Scientist: An arginine sits between a leucine and a valine in a loop of the target, an ASCH domain-containing protein. The binder is a nanobody, and numbering is sequential along each chain.

Target: MKCLSVSQPYADLIIQGKKTVELRTWNTKFRGEFLVHAPLVIKTEVCKKLGIDKESLRTGVIIGRAELYDVKVYNTAKELKSDYSKHLASSEFLDHKYGFLLKNPKELRVPIPYKGSLGIF

Starting binder: QVQLVETGGGLVQAGGSLRLSCVASGGTFSIGAWGWFRQAPGKERDFVAGIILDFDTTYYQDSVKGRFTISRDNAKNTVYLQMNSLKPEDTAVYYCKAYVPPGPGSRRVKEVWGRGTLVTVSS

The predicted pose of the binder on its target:
Amino acid sequence: MKCLSVSQPYADLIIQGKKTVELRTWNTKFRGEFLVHAPLVIKTEVCKKLGIDKESLRTGVIIGRAELYDVKVYNTAKELKSDYSKHLASSEFLDHKYGFLLKNPKELRVPIPYKGSLGIF
Amino acid sequence: QVQLVETGGGLVQAGGSLRLSCVASGGTFSIGAWGWFRQAPGKERDFVAGIILDFDTTYYQDSVKGRFTISRDNAKNTVYLQMNSLKPEDTAVYYCKAYVPPGPGSRRVKEVWGRGTLVTVSS
Repeated sequence: MKCLSVSQPYADLIIQGKKTVELRTWNTKFRGEFLVHAPLVIKTEVCKKLGIDKESLRTGVIIGRAELYDVKVYNTAKELKSDYSKHLASSEFLDHKYGFLLKNPKELRVPIPYKGSLGIF
Repeated sequence: QVQLVETGGGLVQAGGSLRLSCVASGGTFSIGAWGWFRQAPGKERDFVAGIILDFDTTYYQDSVKGRFTISRDNAKNTVYLQMNSLKPEDTAVYYCKAYVPPGPGSRRVKEVWGRGTLVTVSS
């Protein structure tokens, strides 16, 4: 995996280093650097809860990179909620058992328009 | 205005090597994404190789992996494509592309293309 789509505002939070856990319903053996793609969809309710102006968010572009160094398995809602400060995810993600542990975020100074494959840019 | 100029094309025998250069002028290109594309006669323009200068991250079309290498020289505002073990099917016009910061009065990232340089690989 070389590129991962993350809905805003979570993509910006990853690149800013504020979100260090990305929740998924699936596991992966991939470890290493990946590009962060912000798709067109914005999770508006998350923006409201976190006080983020949705008009300031970048979409349809690759905004930076991060490194996936491990995957944590959450077996209970209590475990998941205890890491809220790391994943910043709303209650809609309670069924997401896998936390992708992220480090070394870096922002692109020139976002890259993304059309779904490496051959587009 | 930003311009990209490709050089280094020419006629080469199969198995040979060429190095293409893409020089940016009219601006500074120390960051952002650059790519090489090629267009064979009667075909669409296809991606060949790309580099994200911010991270030194490189990408290659499968058909050129291990034979072609993209690199950069920031001091010269230049991106290179080293093409080794050339095959007749590599014959094409090669184009350089970059995404550049928006100009004054614009908020959109701009796509810039060079004019192309012809590479002919004889059997």

Colleague: Every structure and binding effect here is computed rather than measured.

Scientist: The first step makes the binder edits I31V, I52V and V109I. On the target, I31 touches R109 and V110, I52 meets L35, I112 and F121, and V109 meets V110. What happens?

Colleague: Predicted binding is about unchanged, so the start remains the running best. The shorter V31 keeps only target R109, V52 keeps only F121, and I109 shifts to P111 and P113.

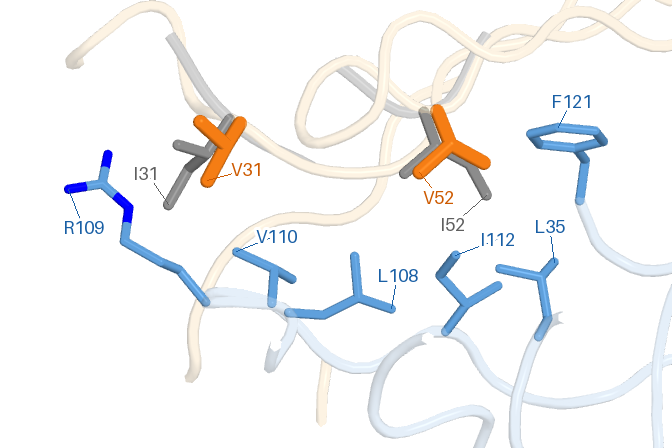
Binder edits I52V and I31V, with old side chains gray and new ones orange, appear beside target L35, R109, V110, I112 and F121 in blue. Each close-up shows one of several predicted models, with close polar atoms joined by dashes; some don't hold up in repeat predictions, and the text doesn't count them.

Scientist: And F55S? That CDR2 ring lies against target L35, G64, R65, K106, E107 and L108.

Colleague: A large predicted loss, with no reliable placement of the binder. Serine is probably too small and polar to cover that surface.

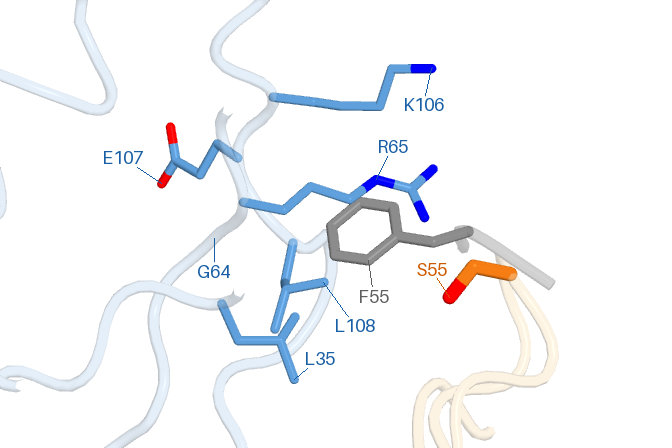
F55S is shown with target L35, G64, R65 and K106 to L108.

Scientist: What about G50K with V109S? G50 grazes target F121, and V109 rests on V110.

Colleague: Predicted binding is reduced, although K50 reaches target F121 and S109 hydrogen-bonds to the P111 backbone. Binder A33 loses F121, perhaps displaced by the lysine, but either edit could be responsible.

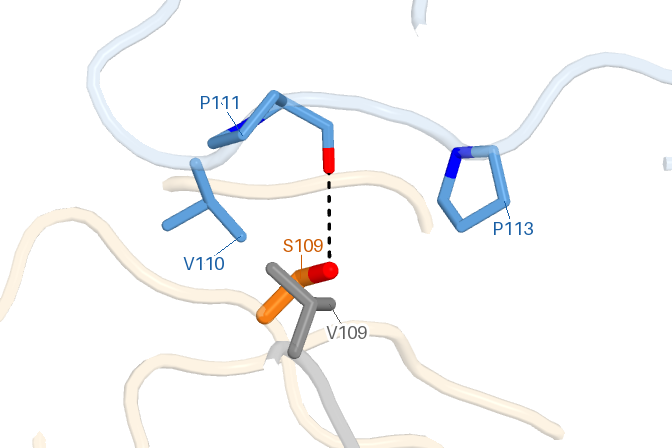
V109S appears beside target V110, P111 and P113.

Scientist: Next come F55H, in the target's L35 patch, and Y59F, whose tyrosine touches target F121.

Colleague: The pair is predicted to bind far worse, and its position is uncertain. The smaller, more polar histidine is a plausible cause, though it isn't isolated.

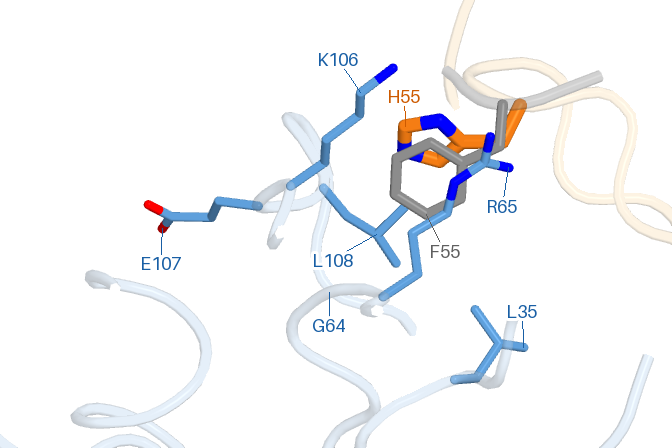
F55H is drawn with target L35, G64, R65 and K106 to L108.

Scientist: How about D54E and P102R? D54 touches target L108 and hydrogen-bonds to the R109 backbone. P102, in CDR3, has no lasting contact.

Colleague: Predicted binding is improved, making this the running best. E54 keeps those contacts and adds packing and a salt bridge with target R109, plausibly through its longer reach. R102 makes no steady contact, but binder R107 now pairs with target E107 and bonds to the R109 backbone, so either edit may contribute.

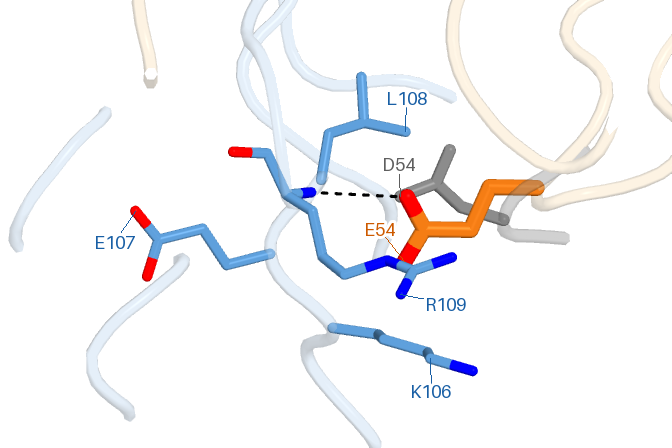
D54E is shown beside target K106, E107, L108 and R109.

Scientist: What does A33T do? This CDR1 alanine sits against target I112 and F121.

Colleague: It is predicted to be very harmful. Threonine keeps both contacts, while binder R107 loses its bond to the target R109 backbone. That hardly explains so large a loss.

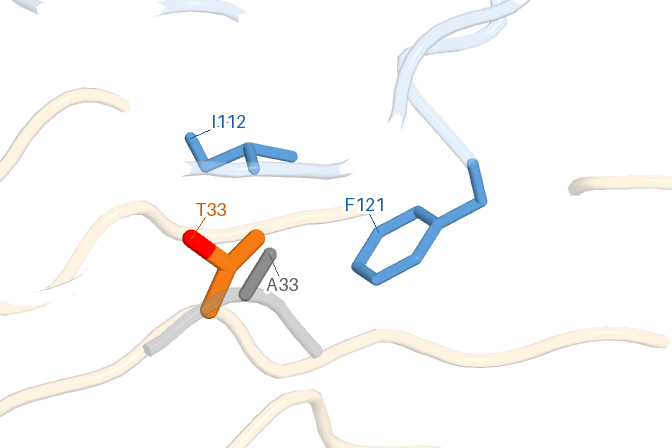
A33T appears with target I112 and F121.

Scientist: Now take F55Y, Y99R and V109R. On the target, F55 covers the L35 patch, Y99 touches P113 and F121, and V109 touches V110 and P113.

Colleague: A predicted loss, with the binder docked differently. Y55 moves to target V61 and P113, R99 to I42, K54 and L57, and binder R109 to the target E55 backbone. The added polarity may suit the original hydrophobic surface poorly.

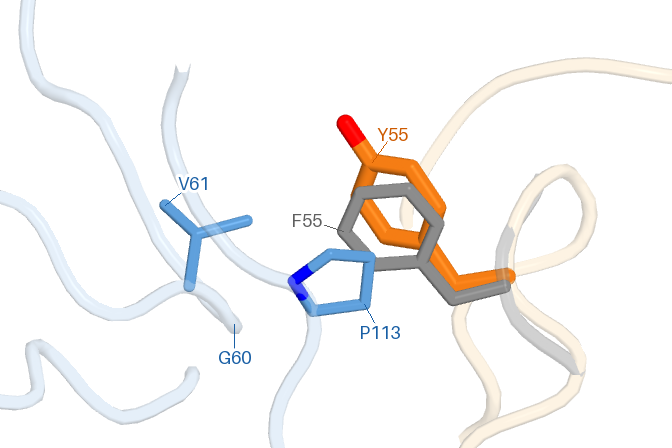
F55Y is shown with target G60, V61 and P113, the old binder laid onto the new pose.

Scientist: And L53V, at a CDR2 position without steady target contact?

Colleague: It is predicted to bind worse. V53 makes no lasting contact either, but binder F47 loses target G119, and Y99 trades F121 for I112. The effect is presumably indirect.

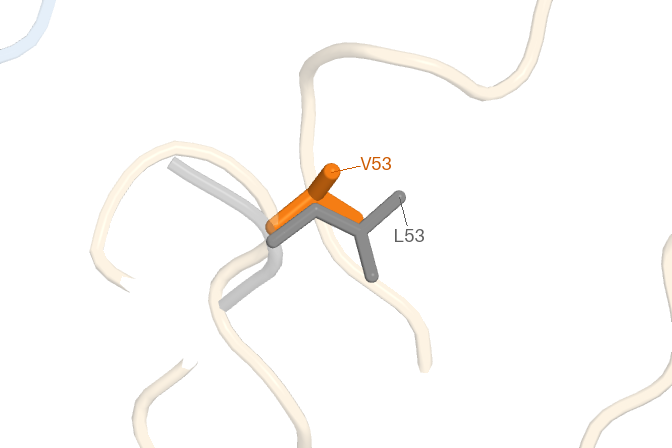
L53V is shown with no target residue close enough to draw.

Scientist: What about V109Y, where the CDR3 valine lies on target V110 and P113?

Colleague: Predicted binding is reduced. Tyrosine keeps only V110, and binder R107 loses its links to target E107 and R109. The bulky ring may shift the loop.

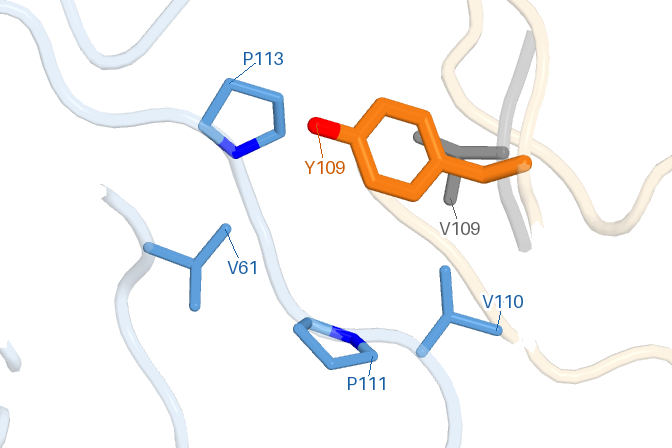
V109Y appears with target V61, V110, P111 and P113.

Scientist: This step combines A33G, I51S and Y99F. A33 touches target I112 and F121, Y99 touches P113 and F121, and I51 has no steady partner.

Colleague: Together they are predicted to be strongly deleterious. G33 only brushes target I112, F99 lies on I112 and P113, and S51 gains no partner. Trimming positions 33 and 51 might loosen the binder's packing, but the causes can't be separated.

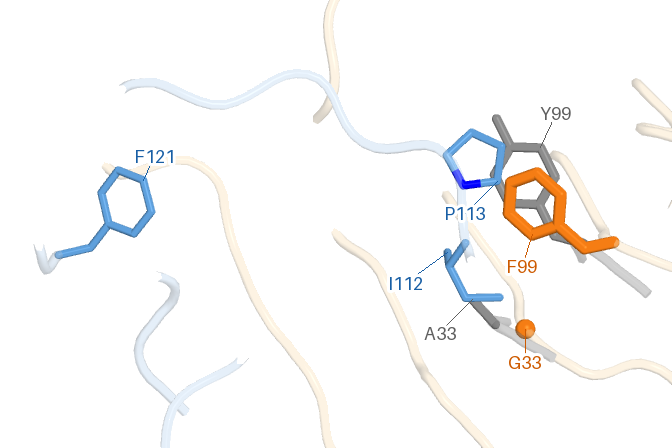
Y99F and A33G are drawn with target I112, P113 and F121.

Scientist: How do T28I, L53V and T57A fare? Of these, only T57 steadily touches the target, at M1.

Colleague: They give a predicted gain and all join the running best. A57 still touches target M1, while I28 and V53 lack steady contacts. Binder I52 gains target I62 and L108, and framework F47 gains target Y114, suggesting a better hydrophobic fit. Since L53V alone is a predicted loss, its effect is either outweighed or altered here.

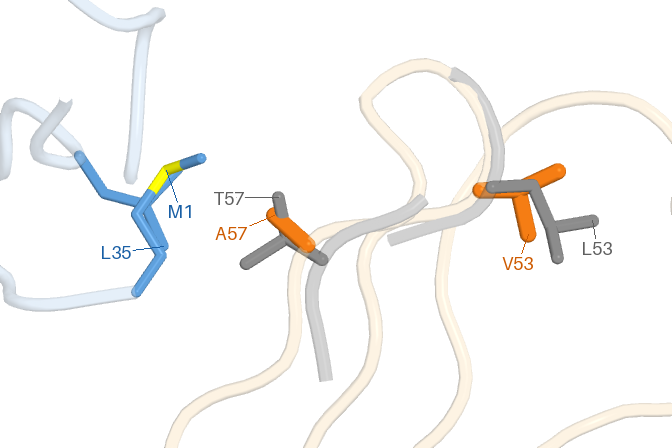
T57A and L53V appear with target M1 and L35.

Scientist: And A33W, with the alanine now touching just target I112?

Colleague: It is predicted to be about neutral and isn't kept. Tryptophan still touches I112, though some packing elsewhere disappears. Size alone therefore seems not to explain the threonine result, although the surrounding design differs.

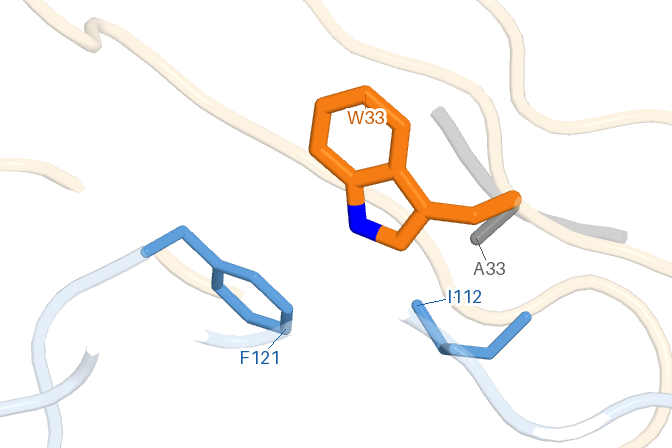
A33W is shown beside target I112 and F121.

Scientist: What about I31S with Y99N? I31 skims target R109 and V110, while Y99 rests on I112 and P113.

Colleague: Predicted binding is greatly reduced, and no dependable pose emerges. Small polar residues probably leave that hydrophobic stretch uncovered, though neither edit is isolated.

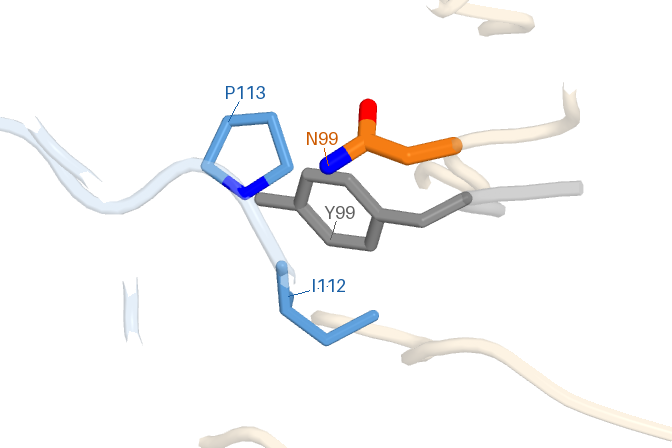
Y99N appears with target I112 and P113, the variant laid onto the earlier design's pose.

Scientist: Then K110Y, at a CDR3 lysine with no lasting target contact?

Colleague: It is predicted to be beneficial and enters the running best. Y110 has no steady contact either, but binder R107 adds backbone hydrogen bonds with target R58 and L108 and leans on P111. The edit may reshape CDR3. Binder E54 loses its salt bridge, so that pairing looks dispensable.

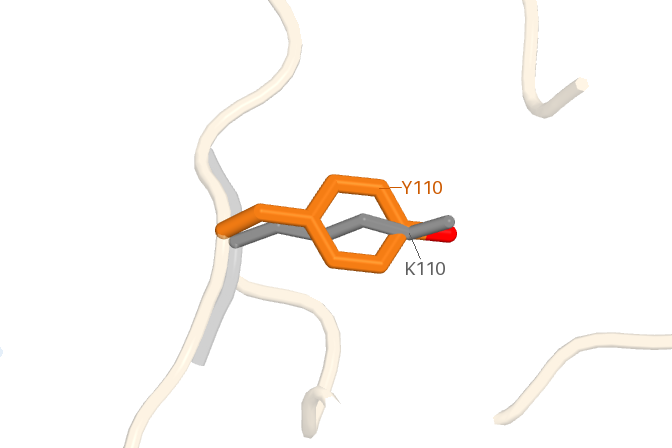
K110Y is shown with no target residue near enough to draw.

Scientist: What follows from I52V and S106F? I52 contacts target L35, I62, L108 and I112, while S106 grazes R109 and V110.

Colleague: A large predicted loss. V52 retains only target L108, F106 still just grazes, and binder R107 loses several polar links. I52V is also part of the neutral first step, so either isoleucine matters more now or F106 disturbs CDR3.

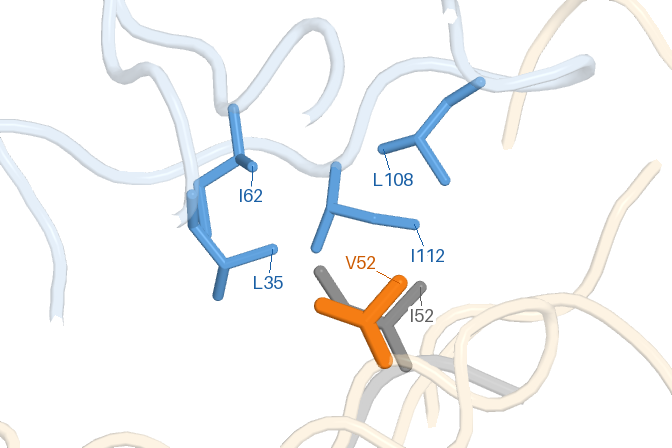
I52V is drawn with target L35, I62, L108 and I112.

Scientist: And F55Q with E111F? F55 covers the target's L35 patch, and E111 lightly brushes target P113.

Colleague: This is predicted to bind far worse, with no trustworthy placement. Losing the ring at 55 is the likely cause, as with serine, though E111F may contribute.

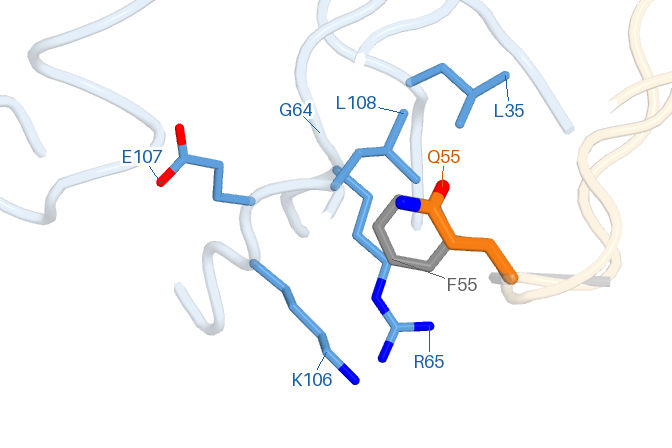
F55Q appears with target L35, G64, R65 and K106 to L108, the variant laid onto the earlier design's pose.

Scientist: Which design is best overall?

Colleague: The one carrying T28I, L53V, D54E, T57A, P102R and K110Y. It is predicted to bind far better than the start, with a confidently modelled interface.

Final binder: QVQLVETGGGLVQAGGSLRLSCVASGGIFSIGAWGWFRQAPGKERDFVAGIIVEFDATYYQDSVKGRFTISRDNAKNTVYLQMNSLKPEDTAVYYCKAYVPRGPGSRRVYEVWGRGTLVTVSS

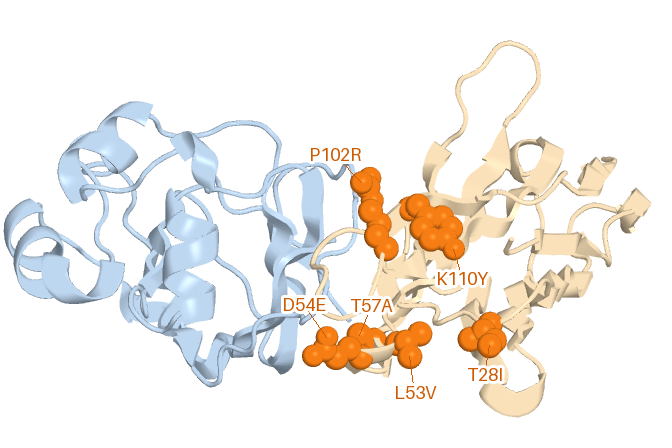
The final complex shows the target in pale blue and the binder in pale orange, with side chains that differ from the start as orange spheres.

Scientist: So what does this target want from a binder?

Colleague: The predictions favor a hydrophobic centre built on CDR2: phenylalanine at 55 against target L35, G64, R65, K106 and L108, with binder I52 and Y59 covering L35 and I62. Binder Y99, P101 and a compact hydrophobic residue at 109 cover target V110, I112 and P113. Long polar side chains complete the fit, with binder E54 and R107 bonding to the target loop's backbone and R107 pairing with target E107.

They disfavor serine at binder position 55, and every combination tried that replaces that phenylalanine. Threonine at 33 and tyrosine at 109 are also predicted losses, as are the combinations that remove the ring at 99. Positions without steady contact deserve attention too, since tyrosine at binder position 110 is predicted to help, apparently by positioning residues that do touch.